# Designing a minibinder against a DUF4625 domain-containing protein

The target was a DUF4625 domain-containing protein from Verrucomicrobiae, and the sequence used may represent only one of its domains.

Target sequence: MKKFLPLIALVATLNAGERPALYPFDVTLGGTKAEMKAGNELFAEVSKPVAADAVLSIEKQVPMLIINAFPCGDDGSIEEDQPAAVIFAQNVKEVKLDATMDKNKLKPGSYLANVVADDKTSRIVFVVAAPDTKPAVDFSKVLGFLKKKTQGDK

The site was a face of β-strands bearing M64, I66, F70, V86, F88 and V116. Loops bordered it, contributing M101 and acidic residues such as E80, D81, D118 and D119. The binder was a three-helix miniprotein of 63 residues.

Starting binder: SQKAEIRLLIKAVKDPKLFKQLERAFGGMSRKRLRRLIRMFIRIAKEEGVDSSELEKLLRRVR

This is the structural model for those sequences.
């Protein structure tokens, strides 16, 4: 097996001109389009904090939209002991973040989410802000955690 | 409502085409975390009076 294929690199071995495997379609959250930053092939970043009821939208209506969000710890780790927020919606191109299956709202904090539409998944990272707050948006620790996890899975 | 969402999830578990979308959504999760998530879904199904047997089968498949 070629050494260029850690889990992420295996997914990212694409033809020139194709979108990154982890962000094949655009996601807009709270009016901000998530963007893949230079040096980060692991997720698209939402550069502004959002409200817990922010609207997530994609480019087109799809038969099923699935969002699976994981809380991130202060060290950038994915929190295994926190419930994942899961949203299912039918025949939509947008959904509110508070449309979770258990009807709980996302607490203030950082999240990594898989957004699944048709046969594609876009991975985004975002910050939920408490009302009247402007938390810093810095995903370097999440990126570091995921890079270490990918290397450790060799 | 939670009832409508849990029914949609169960439909997706049973339909091979929709199940691929679930795999895309959850496929990066550890087995421990995925099992915890499925147990939460089973609890919601029981609270809403929805048959949870397909979710219980799914929980066993993750082992």
């Amino acid at each position: 097996m070629k050494k260029f294929l850690p889990l992420i690199a295996l997914v990212a071995t694409l033809n020139a001109g194709e979108r990154p495997a982890l962000y094949p379609f655009d996601v807009t959250l709270g009016g901000t389009k998530a963007e893949m930053k230079a040096g980060n092939e692991l997720f698209a970043e939402v550069s502004k904090p959002v409200a817990a009821d922010a609207v997530l939208s994609i480019e087109k209506q799809v038969p099923m939209l699935i969002i699976n969000a994981f809380p991130c710890g202060d060290d950038g780790s994915i929190e295994e002991d926190q419930p994942a927020a899961v949203i299912f919606a039918q025949n939509v191109k947008e959904v509110k973040l508070d449309a979770t299956m258990d009807k709980n709202k996302l607490k203030p904090g950082s999240y990594l989410a898989n957004v699944v539409a048709d046969d594609k998944t876009s991975r985004i990272v975002f910050v939920v802000a408490a009302p009247d707050t402007k938390p810093a948006v810095d995903f370097s620790k999440v990126l570091g955690f995921l890079k270490k996890k990918t290397q450790g899975d060799k | 409502s939670q009832k409508a969402e849990i029914r949609l999830l169960i439909k997706a578990v049973k339909d091979p085409k929709l199940f691929k979308q679930l795999e895309r959504a959850f496929g990066g999760m550890s087995r421990k975390r995925l099992r915890r998530l499925i147990r939460m879904f089973i609890r919601i199904a029981k609270e809403e009076g929805v048959d949870s047997s397909e979710l219980e089968k799914l929980l066993r498949r993750v082992r």

All structures and mutation effects here were computed predictions, not measurements. Every mutation was in the binder, and each variant was compared with its parent, the best design up to that point.

## 1. E5Q

With E5Q in helix 1, the modelled interface improved. The glutamate had simply rested against target M101. Glutamine kept that contact and added hydrogen bonds to the backbone of target F88 and A99. Unlike a carboxylate, an amide can donate as well as accept hydrogen bonds, which probably suited this exposed backbone. Q5 was carried forward.

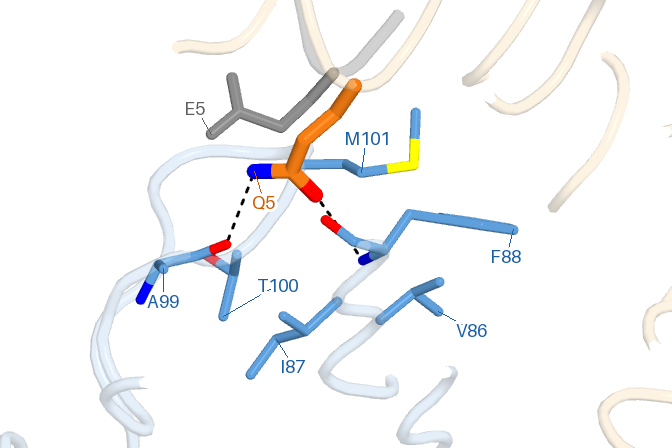
E5Q near target F88, A99 and M101, with the old side chain in gray, the new one in orange and target residues in blue. Here and below, any dashes link polar atoms that lie close in one sampled model; the text counts only contacts that most of the models share.

## 2. E23N

E23N, in helix 2, left the modelled interface essentially unchanged. The glutamate had no consistent partner on the target, while asparagine touched target L7, outside the main site. That peripheral contact apparently added little, and the parent stayed.

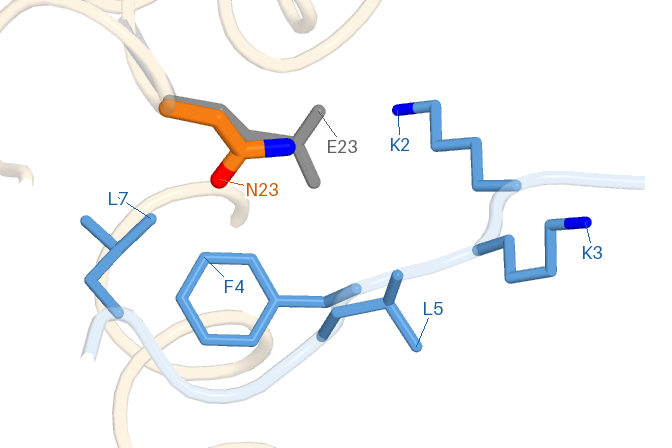
E23N with target residues K2 to L5 and L7.

## 3. R33Q

The modelled interface held steady with R33Q in helix 3. Arginine had formed salt bridges with target E80 and D81 and a hydrogen bond to the E80 backbone; glutamine only lay against D81. The salt bridges therefore seemed dispensable, perhaps because water competes well for exposed charges. The mutation was not adopted.

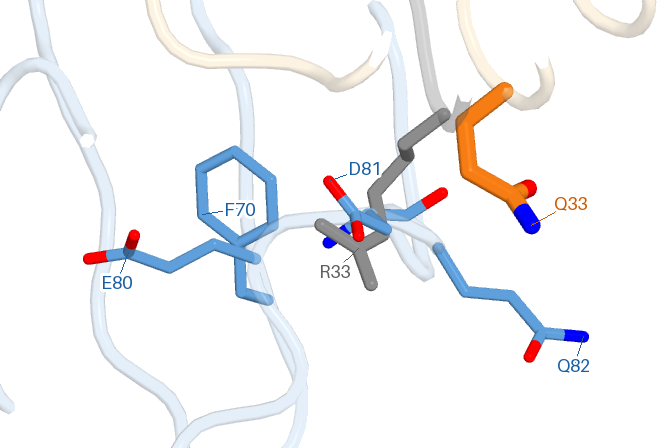
R33Q beside target F70, E80, D81 and Q82.

## 4. K11P

K11P made the modelled interface deteriorate. The lysine had only grazed target Q90, and proline had no lasting contact. However, binder L8 and A12 lost target M64, and binder L9 lost M101. Proline lacks the backbone NH that a helix needs, so it probably distorted helix 1 and displaced these neighbors. The parent was retained.

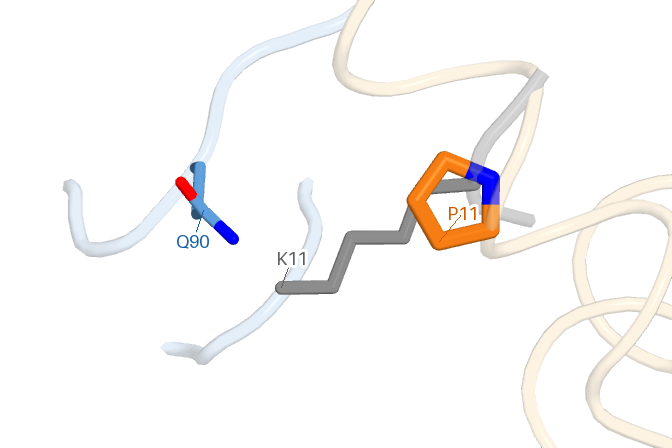
K11P and target Q90.

## 5. R24M

R24M in helix 2 improved the modelled interface. Methionine gave up arginine's hydrogen bond to the target D119 backbone, but stayed against V116 and D119 and also reached K120. Nearby, binder Q21 gained a hydrogen bond to the target D118 backbone. A flexible, uncharged side chain may have fitted better beside the lysine's positive charge. This variant became the parent.

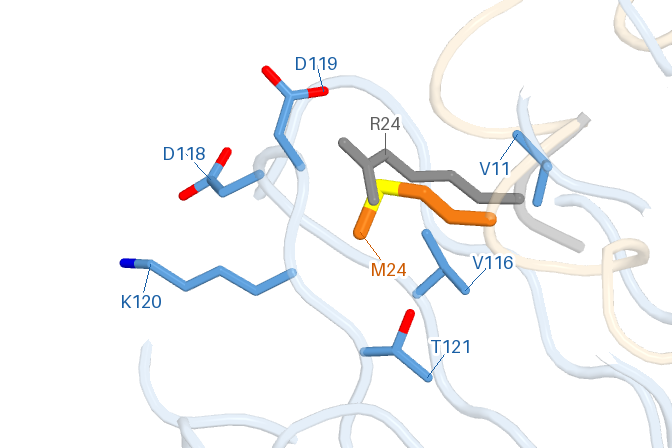
R24M among target V116, D118, D119 and K120.

## 6. E23K, G27Y and L34V

When E23K, G27Y and L34V were combined, the modelled interface deteriorated. Positions 23 in helix 2 and 34 in helix 3 had no regular target contact before or after, and the new loop tyrosine only brushed target N114 and R123. The binder shifted, and its F26 lost target F88. Replacing a flexible glycine or shortening the leucine could have altered the fold, but no single mutation could be blamed. None was kept.

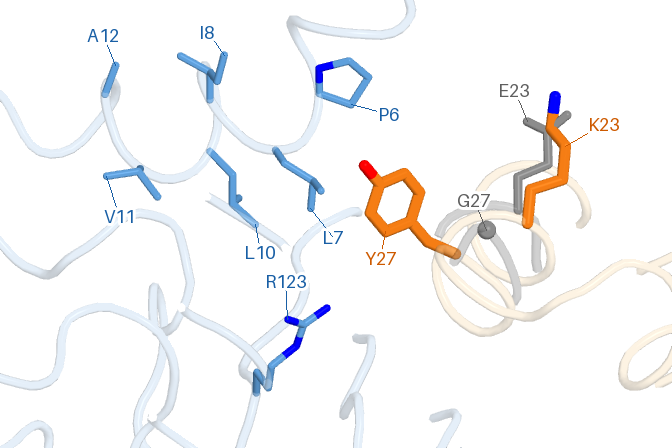
G27Y and E23K with target residues including L7, V11 and R123.

## 7. Q21K

The modelled interface deteriorated with Q21K in helix 2. Lysine still touched target M64 and made a salt bridge with D119, but lost glutamine's contact with V116 and its hydrogen bond to the D118 backbone. The charge pair apparently could not replace the amide's fit, so Q21 remained.

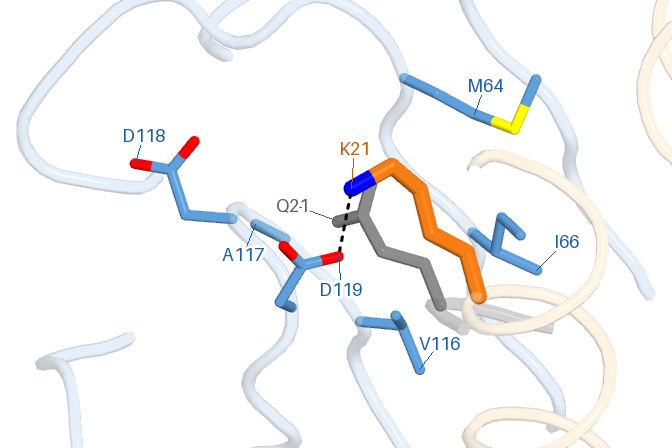
Q21K near target M64, V116, D118 and D119.

## 8. Q5I

Q5I caused the modelled interface to deteriorate sharply. Isoleucine preserved the contacts with target F88 and M101, but could not form the hydrogen bonds to the F88 and A99 backbone. Together with the first variant, this suggested that those bonds were the main value of Q5, which was retained.

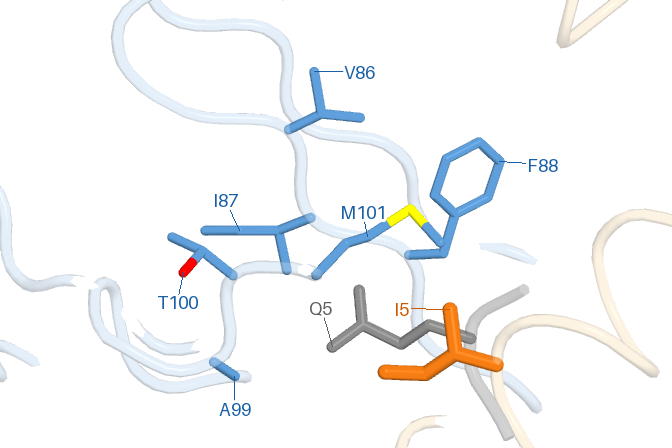
Q5I beside target F88, A99 and M101.

## 9. A25V and F41L

With A25V and F41L together, the modelled interface deteriorated severely. In the parent, A25 in helix 2 had sat against target I66 with its backbone hydrogen-bonded to N68, while F41 in helix 3 had covered target V86 and M101. The variant could not be placed reliably, leaving its contacts unknown. Valine may have crowded a tight spot, or leucine may have underfilled the aromatic ring's space. Both were dropped.

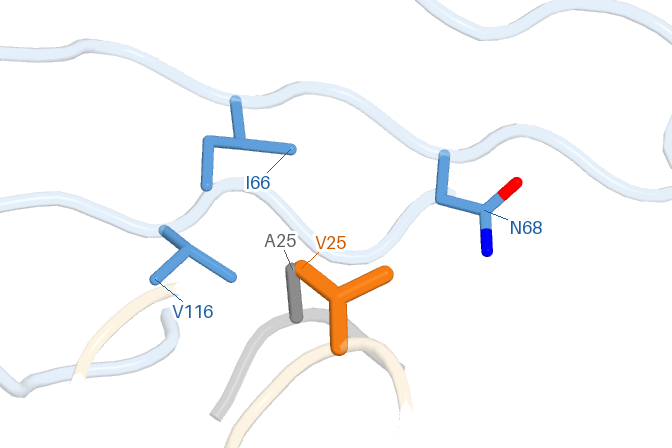
A25V with target I66, N68 and V116.

## 10. M29W

M29W, in the loop between helices 2 and 3, led the modelled interface to deteriorate. Methionine had leaned on target F70, and tryptophan reached N68 and P83 as well. Meanwhile, binder Q21 lost target V116 and D119. The rigid indole may have gained its contacts by nudging helix 2 out of place. M29 stayed.

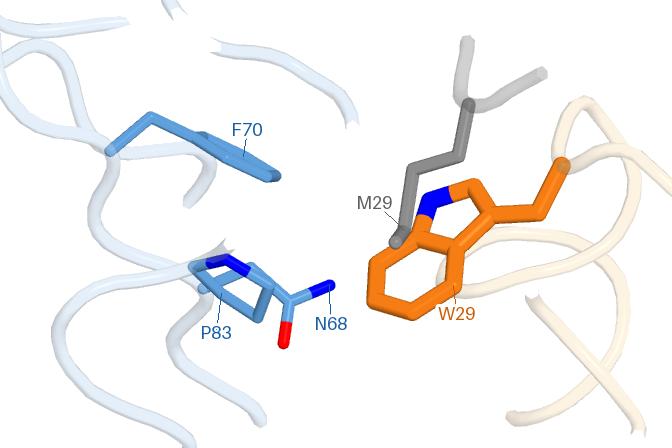
M29W against target N68, F70 and P83.

## 11. L9R

After L9R in helix 1, the modelled interface deteriorated drastically. Leucine had nestled against target F88 and M101, whereas the arginine variant had no trustworthy binding arrangement. Burying a charge in this hydrophobic patch was probably too costly, and the variant was discarded.

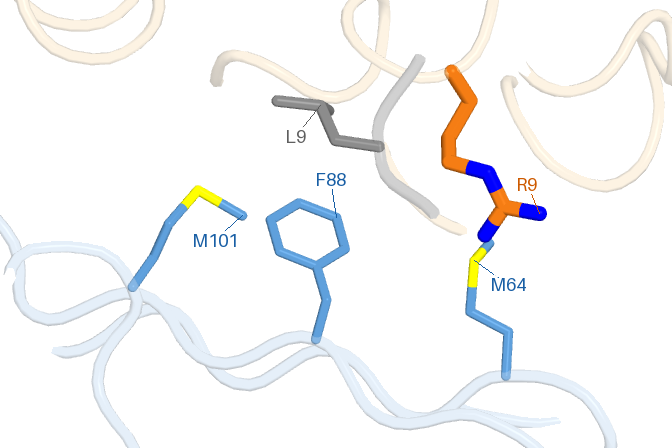
L9R laid onto the parent's pose, with target M64, F88 and M101.

## 12. L8S

The modelled interface also deteriorated with L8S. This helix 1 leucine had spanned target M64, F88, A89 and Q90, but serine reached only Q90. Binder Q21 also lost its hold on target M64, D118 and D119. The small polar side chain likely left a gap that loosened the neighboring helix too. L8 was preserved.

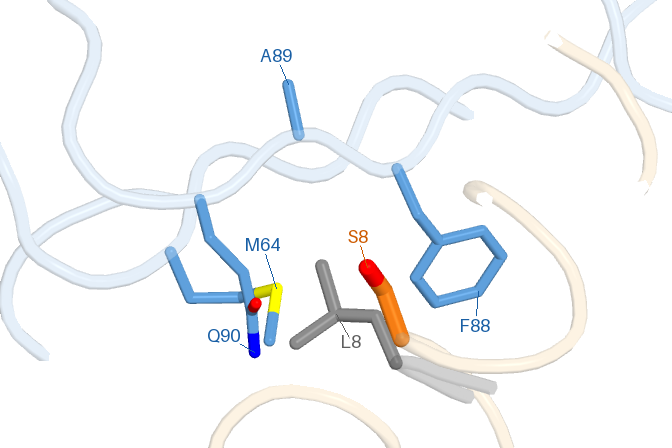
L8S with target M64, F88, A89 and Q90.

## 13. G28H and R33G

Pairing G28H with R33G improved the modelled interface greatly. At loop position 28, where glycine had no stable contact, histidine settled against target F70 and E80. Glycine at 33 gave up arginine's contacts with target E80 and Q82 and just skimmed D81, while binder R36 gained a hydrogen bond to the D81 backbone. Removing the arginine may have made room for the histidine, although their contributions were not separated. Both entered the parent.

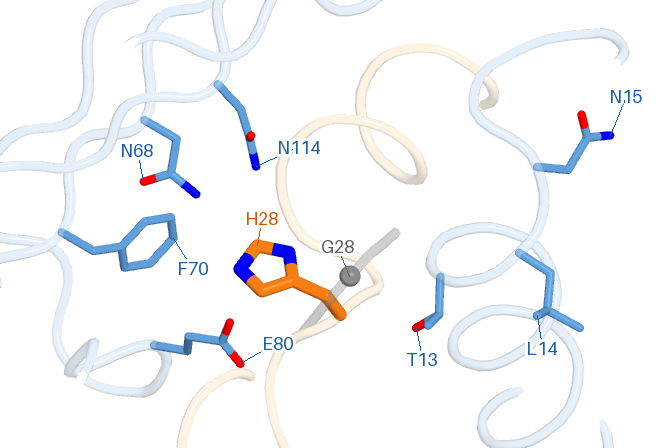
G28H near target N68, F70, E80 and N114.

## 14. L9V, F26Y and L37N

The combination of L9V, F26Y and L37N improved the modelled interface further. Valine kept leucine's contacts with target F88 and M101. Tyrosine in helix 2 stayed against target N68 and F88 and added a hydrogen bond to N68, while losing I66 and V86. In helix 3, asparagine exchanged leucine's faint contacts with target P83 and V86 for a hydrogen bond to the D81 backbone. The new polar bonds plausibly outweighed the lost packing, but no mutation was tested alone. All three were carried forward.

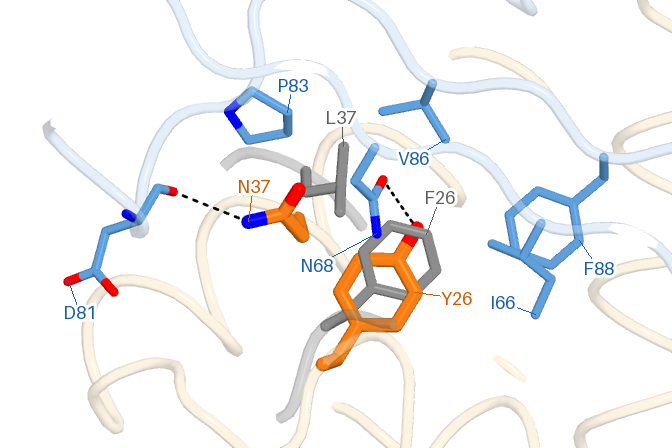
F26Y and L37N with target N68, D81, V86 and F88.

## 15. H28D

H28D made the modelled interface deteriorate markedly. Histidine had rested on target E80 and hydrogen-bonded to its backbone. Aspartate instead hydrogen-bonded to target N114 and paired with R123, as the binder moved and its Y26 lost both the N68 hydrogen bond and the F88 contact. Repulsion from the acidic loop may have driven the shift. H28 was kept.

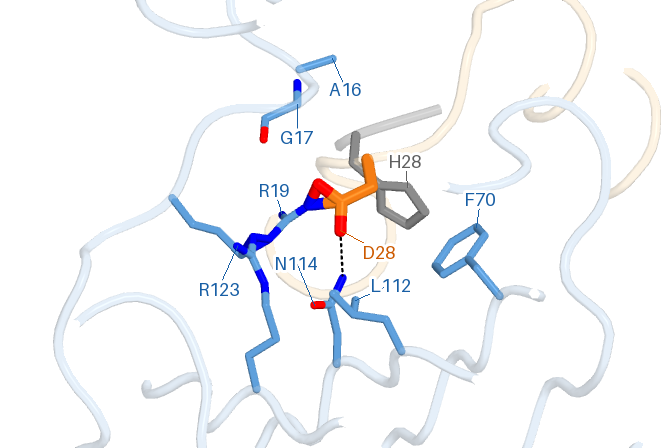
H28D, with the parent binder laid onto the new pose, near target F70, N114 and R123.

## 16. I6W, V9Q and G33Y

With I6W, V9Q and G33Y, the modelled interface deteriorated steeply. In the parent, I6 had touched target M101, V9 had touched F88 and M101, and G33 had lain close to D81. No dependable complex emerged for the variant. A polar group in the hydrophobic patch or crowding by either large ring could have been responsible. The parent stood.

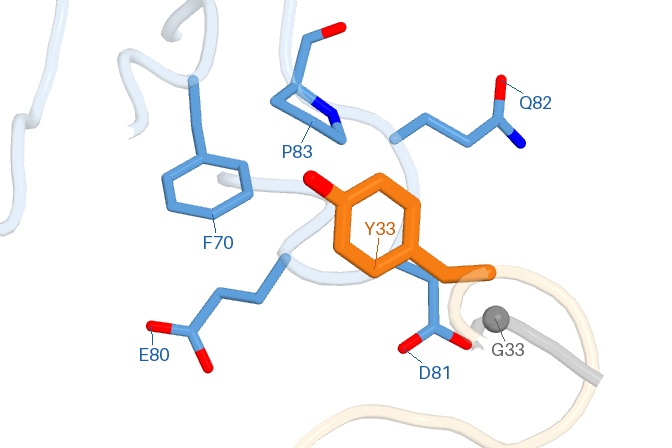
G33Y laid onto the parent's pose, with target F70 and E80 to P83.

## What the predictions favored

The best design was variant 14, carrying E5Q, L9V, R24M, F26Y, G28H, R33G and L37N. Its interface was confidently modelled and much improved over the start.

Final binder: SQKAQIRLVIKAVKDPKLFKQLEMAYGHMSRKGLRRNIRMFIRIAKEEGVDSSELEKLLRRVR

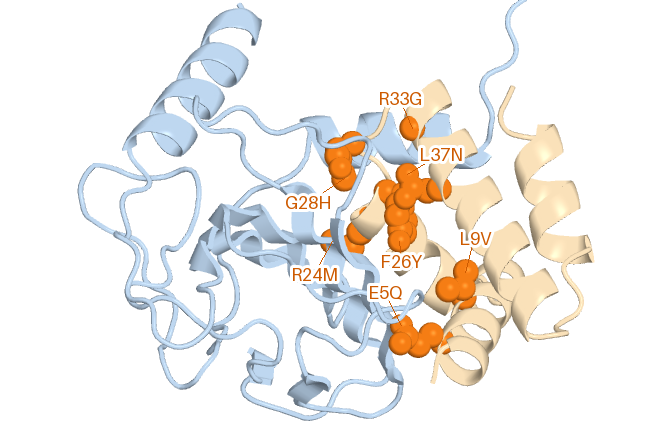
The final complex, with the target in pale blue, the binder in pale orange and side chains that differ from the start as orange spheres.

The predictions favored nonpolar cover over target M64, F88 and M101, supplied by leucine at binder position 8 and leucine or valine at 9, alongside I6 and F41. Binder A25 sat close against target I66, and methionine suited positions 24 and 29.

Around that core, they favored uncharged hydrogen-bonding side chains, especially Q5 toward the backbone of target F88 and A99, and Q21 toward that of D118. Binder H28 and N37 engaged the backbone of target E80 and D81, and Y26 engaged N68, although these three were introduced only in combinations, H28 together with glycine at 33.

The predictions argued against proline within helix 1, a charge at 9, a small polar residue at 8, losing the amide at 5, an acid at 28 and tryptophan at 29. Salt bridges at positions 21, 28 and 33 brought no evident advantage, even though the site was edged with charged residues.